# Minibinder variants against a DUF7674 domain-containing protein

The target is a DUF7674 domain-containing protein from Gammaproteobacteria.

Target sequence: MEPEKIASILLLEFPEFSKSADLKEGPYSILGNFAIYLRDGITDNTIRNDELDRAFYFLNEIGSSENNRETQNQFVVGVLEILADTEESVNVMKQRLKGQALELFERVLAGWNNA

Starting binder: MAKKLLKIIEEMLKEIENSEDPAEALVEVYLDKIEEIRKFKKKDIVYKLLYMHNVLRSTGDLDEAIKILKEAIKEVEKML

Computed backbone of the complex, before any changes:
Amino acid sequence: MEPEKIASILLLEFPEFSKSADLKEGPYSILGNFAIYLRDGITDNTIRNDELDRAFYFLNEIGSSENNRETQNQFVVGVLEILADTEESVNVMKQRLKGQALELFERVLAGWNNA
Amino acid sequence: MAKKLLKIIEEMLKEIENSEDPAEALVEVYLDKIEEIRKFKKKDIVYKLLYMHNVLRSTGDLDEAIKILKEAIKEVEKML
Repeated sequence: MEPEKIASILLLEFPEFSKSADLKEGPYSILGNFAIYLRDGITDNTIRNDELDRAFYFLNEIGSSENNRETQNQFVVGVLEILADTEESVNVMKQRLKGQALELFERVLAGWNNA
Repeated sequence: MAKKLLKIIEEMLKEIENSEDPAEALVEVYLDKIEEIRKFKKKDIVYKLLYMHNVLRSTGDLDEAIKILKEAIKEVEKML
């Protein structure tokens, strides 16, 4: 999946995110900005369940996709690492991620705990 | 550890600036080094380098991307 296509889908499917998104940063930054939006929404308990369900459907689709090197970097570094920042976001990620997305996230968590 | 991280990032800057195609070099060097850099567990530095890459790829602004890399170097220097 390409970063530009991912950005278009996110801006279409998440109107509240789209209102706050800094489009000046361009399509490569949108996925990471979405991760911050999602992390903060989870942590502050300001994101609706239907939006959360849609968000995790999309994250699971990205994680199960065959991604080029740049998209994989954006997902691991720009999304999974950001969503590992708070206990609240970690708990939701563990509950809602599936398959390859969950396996990647567990590796991110192991990396932070592996001294 | 901060000394090793600084050396890696400084070498990234040198490779980019010495290349015949600095924009292409920036992307390749970032993708080649980011996994090693992540092992230093300096999230702010990792996010800044991701931002550097994303600025270049989204806008083509090589000068701004190099500026961000130099800012990352300064931030790591403060950790020494």

All structures and outcomes here were computed from models of the binding interface, and none was measured.

## D32Y

Binding to the target under D32Y was predicted to be severely impaired. D32, on the binder's second helix, had formed a salt bridge with target R69, and the variant could not be placed reliably on the target. Tyrosine removes the charge and adds bulk, and either may have been responsible. The starting binder remained the working design.

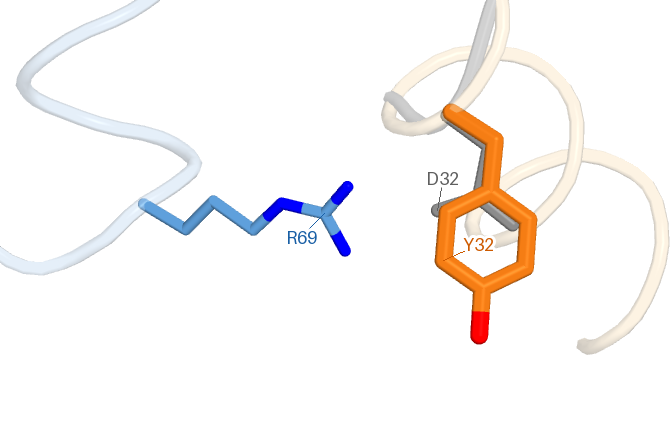
D32Y overlaid on the earlier pose near target R69, with the old side chain gray, the new one orange and target residues blue. These views use one predicted model apiece and draw its polar contacts as dashes; a bond that most other predictions lack is treated as absent in the text.

## L31Q + K41Q + K43E

The short version for L31Q + K41Q + K43E: likely worse binding. Binder L31 had rested against target R69, E70 and N73, and the loop residue K41 had hydrogen-bonded to the backbone of target G111 and N114. K43, on the third helix, had paired with target D85, and both lysines had touched target W112.

No dependable pose emerged. Glutamate at 43 could repel D85, but the three swaps were not separated, and all were dropped.

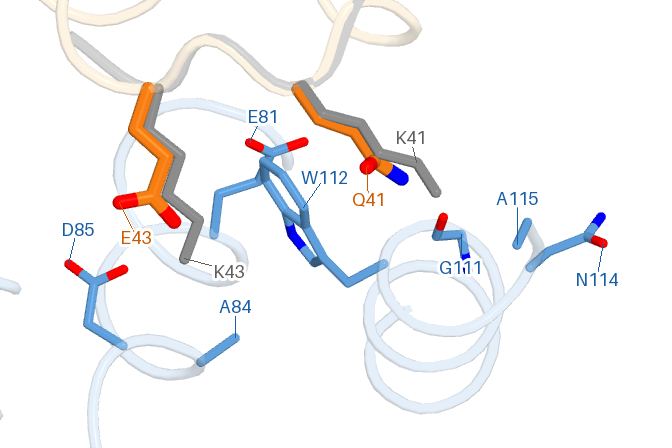
K43E and K41Q overlaid on the earlier pose near target D85, G111, W112 and N114.

## S58N

The S58N variant was predicted to bind more tightly than the working design. S58, on the binder's third helix, had hydrogen-bonded to the backbone of target E25 and Y28 and touched G26. Asparagine kept those contacts, leaned against Y28 and added a hydrogen bond to target S29, probably because its amide reaches farther and can both donate and accept. Although binder Y47 lost contact with target I82, S58N entered the working design.

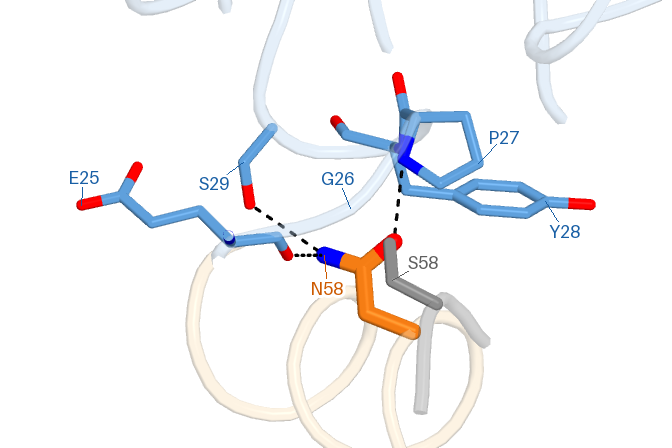
S58N beside target E25, G26, Y28 and S29.

## R38Q + K43D

I'd call R38Q + K43D a heavy predicted loss for binding. Binder R38, on the second helix, had formed a salt bridge with target E81, and K43 another with target D85. The variant took both positive charges away from this acidic patch and added a negative one, which may explain why its placement was uncertain. Neither swap could be blamed alone, and neither was kept.

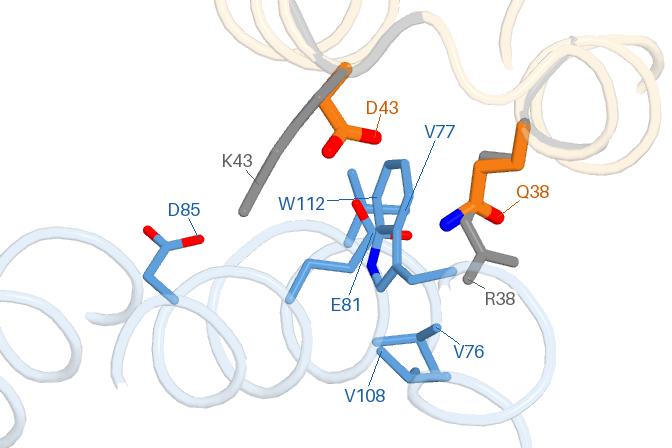
R38Q and K43D overlaid on the earlier pose near target E81, D85 and W112.

## L50F

Predicted binding under L50F was roughly preserved. L50, in the binder's third helix, had lain against target V77, while the larger phenylalanine also covered Q74 and G78. Glycine leaves room for a ring on a helix surface, but the contacts did not explain why the extra coverage brought no clear gain. The working design kept leucine.

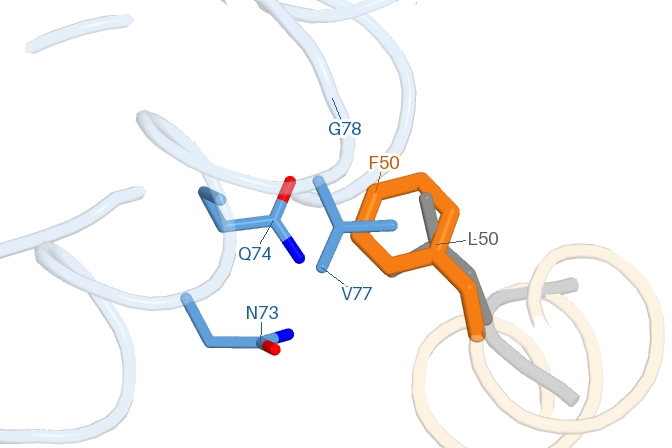
L50F beside target Q74, V77 and G78.

## Y47W + N58Y

The short version for Y47W + N58Y: likely much worse binding. Binder Y47, on the third helix, had been resting on target E81, and N58 had held hydrogen bonds to target E25, Y28 and S29. With larger aromatics at both sites, the model found no convincing complex. Crowding or the loss of the amide's bonds could account for that, and the pair was discarded.

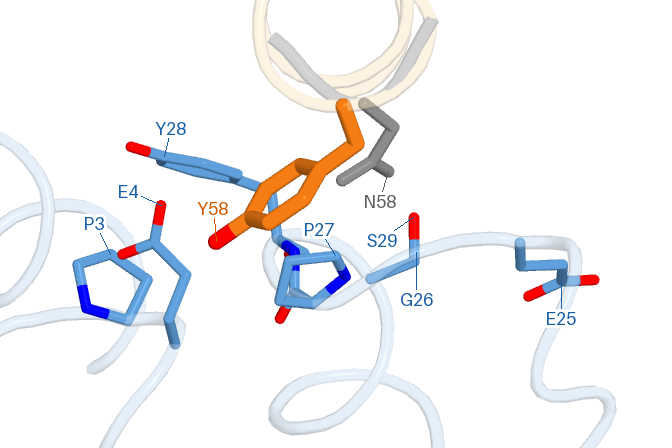
N58Y overlaid on the earlier pose near target E25, G26, Y28 and S29.

## Y47Q + E77K

The Y47Q + E77K variant was expected to bind more tightly than the working design. At binder position 47, the ring's contact with target E81 gave way to a hydrogen bond from glutamine to the backbone of target V77. Binder position 77, on the fourth helix, had no lasting target contact with either side chain.

The new bond is a plausible cause, although lysine could also have helped through overall charge or helix stability. Both swaps were carried forward.

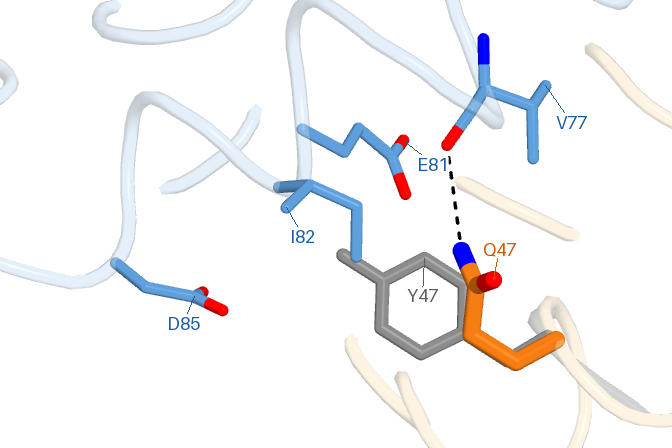
Y47Q beside target V77, E81 and I82.

## V27S + L50K

I'd call V27S + L50K a large setback for predicted binding. V27, on the binder's second helix, had only grazed target E70, while L50 had covered target V77. The variant had no trustworthy pose. A charged lysine probably suits that nonpolar contact poorly, though serine at 27 might also have weakened the binder's fold. The working design was unchanged.

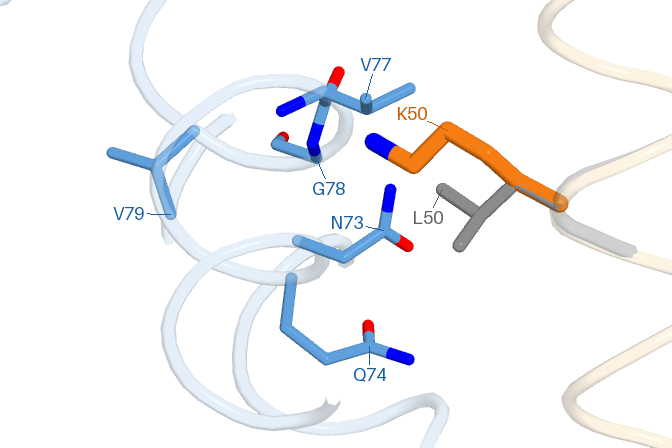
L50K overlaid on the earlier pose near target Q74, V77 and G78.

## N58V

Modelled binding under N58V was sharply impaired. Binder N58 had fitted against target E25, G26 and Y28, hydrogen-bonding to the backbone of E25 and Y28 and also to S29. Valine's branched side chain cannot make hydrogen bonds, and the complex was no longer well defined. This lone swap suggested that the site needs a polar group, and asparagine stayed.

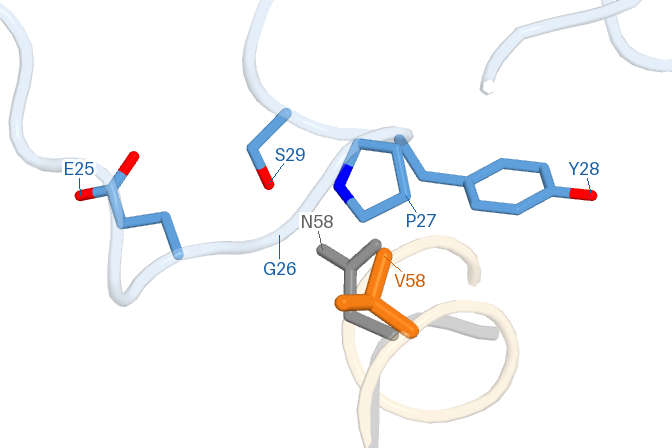
N58V overlaid on the earlier pose near target E25, G26, Y28 and S29.

## L50F with Q47 and K77 present

The short version for L50F in this background: likely better binding. Phenylalanine again extended the contact from target V77 to Q74 and G78, while binder L31 lost a backbone hydrogen bond to target R69.

The ring touched the same residues as in the earlier, neutral attempt, so its contacts did not explain the difference. Binder position 47 lies about one helical turn away, and replacing its tyrosine with glutamine may have let the ring settle better. F50 joined the working design.

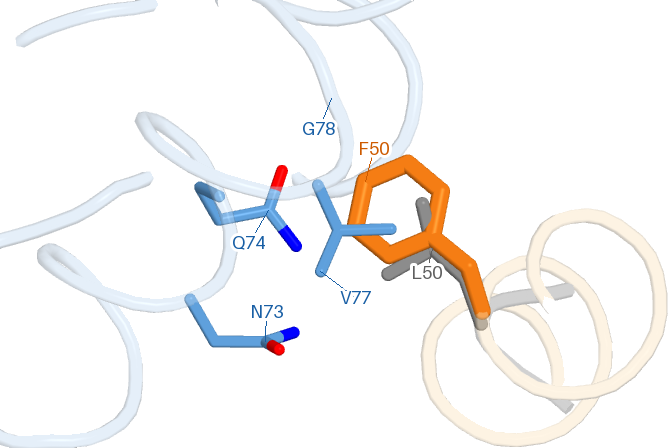
L50F beside target N73, Q74, V77 and G78.

## R38A + H53A + R57K

The R38A + H53A + R57K variant was predicted to bind far less tightly than the working design. Binder R38 had paired with target E81. On the third helix, H53 and R57 had both pressed against target Y28 and E70, with H53 hydrogen-bonding to E70 and R57 forming a salt bridge to E70 and a hydrogen bond to Y28.

No reliable binding mode remained. Alanines cannot supply these bonds, and lysine keeps arginine's charge without its flat, multi-donor head. The individual costs were unresolved, and all three swaps were dropped.

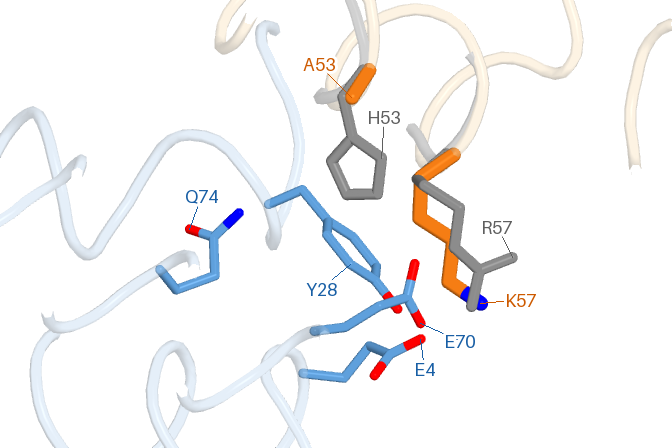
R57K and H53A overlaid on the earlier pose near target Y28, E70 and Q74.

## Q47R + N54D

I'd call Q47R + N54D a major predicted loss for binding. Binder Q47 had hydrogen-bonded to the backbone of target V77. N54, on the same helix, had sat against target Y28 and hydrogen-bonded to its backbone and to target Q74. Replacing both neutral amides with charged groups left the binder's position uncertain. This variant alone could not show which swap mattered, and neither was kept.

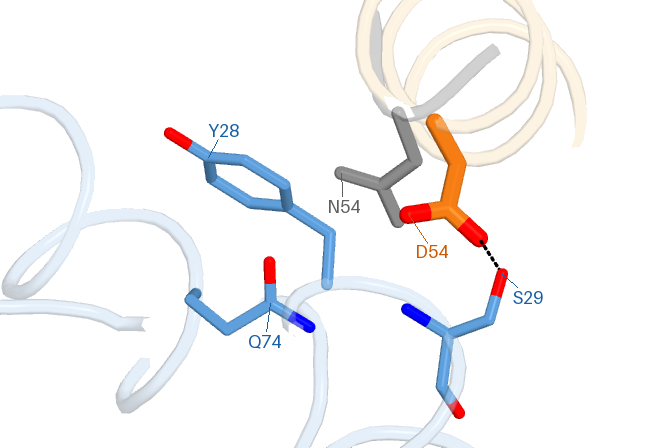
N54D beside target Y28, S29 and Q74.

## N54D

Binding under N54D alone was predicted to be greatly impaired, again without a credible pose. Aspartate is nearly the same shape as asparagine, but it lacks the amide's hydrogen-bond donor and carries a negative charge. That likely disrupted the links to target Y28 and Q74. This swap was sufficient to account for the previous result, leaving the effect of Q47R unknown. The working design retained N54.

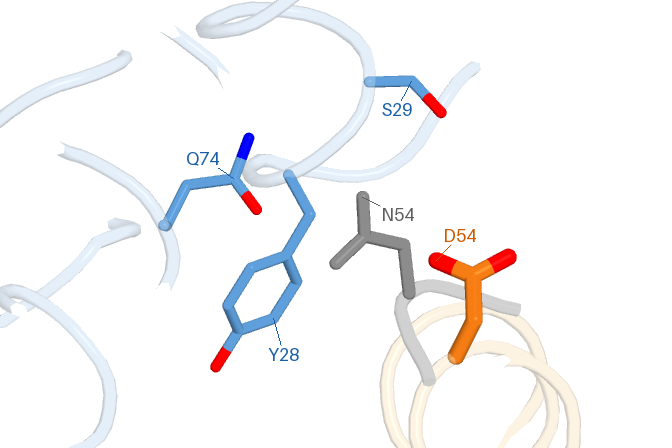
N54D on its own beside target Y28, S29 and Q74.

## M1S + A23E + L56M

The short version for M1S + A23E + L56M: likely better binding. These positions lie at the binder's N-terminus, on its second helix and on its third helix, respectively. None touched the target consistently before or after, so the contacts did not explain the gain. An indirect effect on the fold is possible, but no single swap could be credited. All three went into the working design.

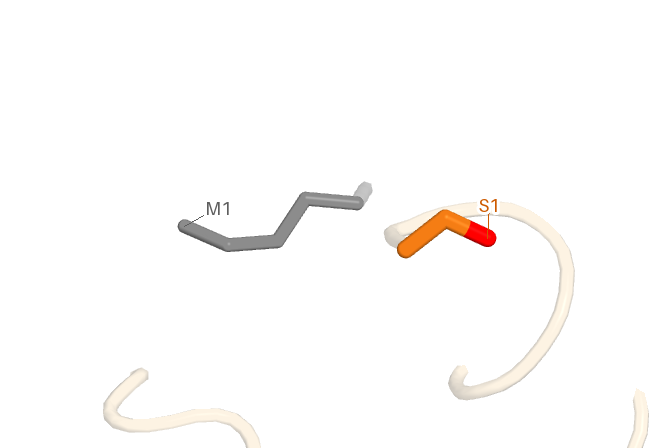
M1S, with no target residue close enough to be drawn.

## L31M + R38A + N58A

The L31M + R38A + N58A variant was expected to bind much less tightly than the working design. The modelled binder moved to a different pose. Its residue 31 left target R69, E70 and N73 for K5, S8 and I9. Residue 38 lost its salt bridge to target E81 and touched E2, while residue 58 traded its hydrogen bonds for a contact with target L23.

Removing two polar anchors together may have released the original pose, though methionine could have contributed. The variant was set aside.

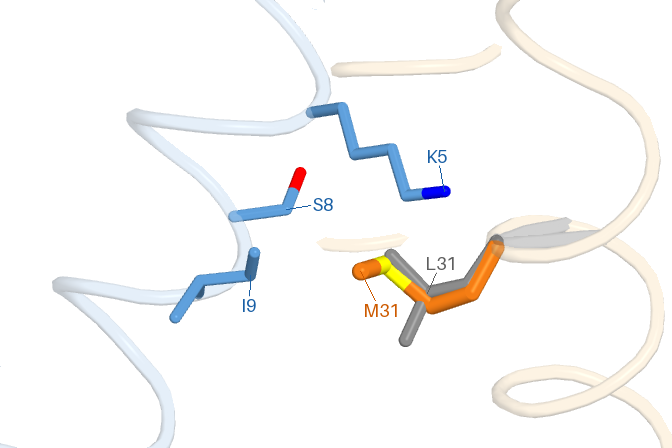
L31M near target K5, S8 and I9, with the old binder overlaid on the new pose.

## L31Y + F50M + N58K

I'd call L31Y + F50M + N58K a steep drop in predicted binding. Binder L31 had nestled against target R69, E70 and N73, F50 had covered target Q74, V77 and G78, and N58 had bonded to target E25, Y28 and S29. The variant could not be positioned with any certainty. Tyrosine adds bulk, methionine lacks the flat ring, and lysine cannot reproduce an amide's bonding pattern, so any of them might have contributed. None was kept.

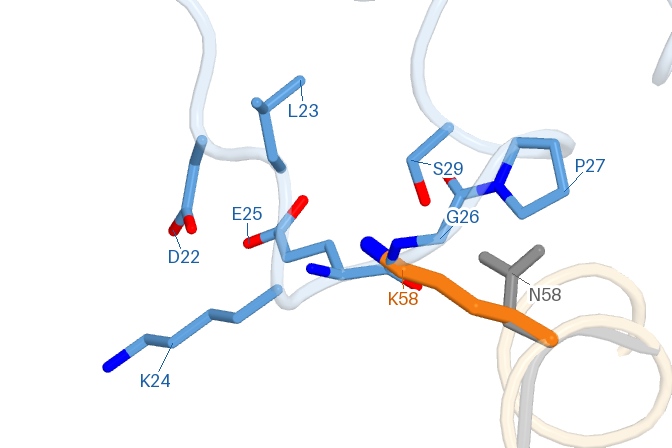
N58K overlaid on the earlier pose near target E25, G26 and S29.

## Final design

The best design carried M1S + A23E + Y47Q + L50F + L56M + S58N + E77K. It had a confidently modelled interface and was predicted to bind far better than the starting binder.

Final sequence: SAKKLLKIIEEMLKEIENSEDPEEALVEVYLDKIEEIRKFKKKDIVQKLFYMHNVMRNTGDLDEAIKILKEAIKEVKKML

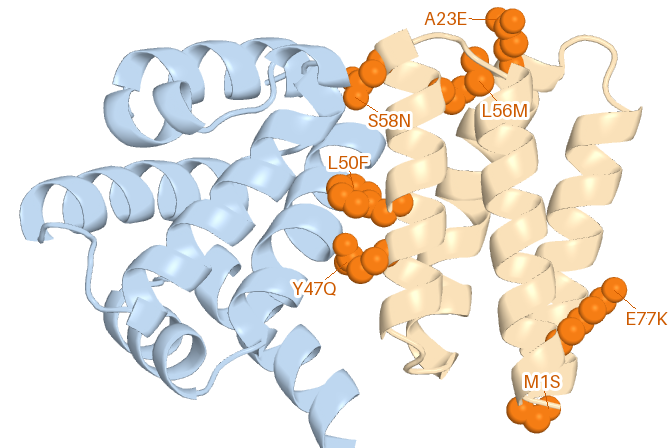
The whole final complex, with the target pale blue, the binder pale orange and side chains that differ from the start shown as orange spheres.

## What the predictions favor

The predictions favored compact, neutral amides at binder positions 54 and 58, bonding to the target around E25, Y28, S29 and Q74. Along the same helix, they favored phenylalanine at 50 over target Q74, V77 and G78, though only once Q47 and K77 were present. Binder Q47 ended up hydrogen-bonded to target E81 and the backbone of V77.

Complementary charges surrounded this center. Binder E28 and D32 paired with target R69, while binder R38, K43 and R57 paired with target E81, D85 and E70, respectively. Binder Y30 and L31 lay against target N73, and binder H53 touched target Y28 and hydrogen-bonded to E70. Of these supporting residues, only D32 was changed alone.

The clearest swaps to avoid were D32Y, N54D and N58V, each a large predicted loss by itself. Combined swaps also argued, less directly, against removing the positive charges facing target E81 and D85, putting a charge at binder position 50, or placing alanine, tyrosine or lysine at 58.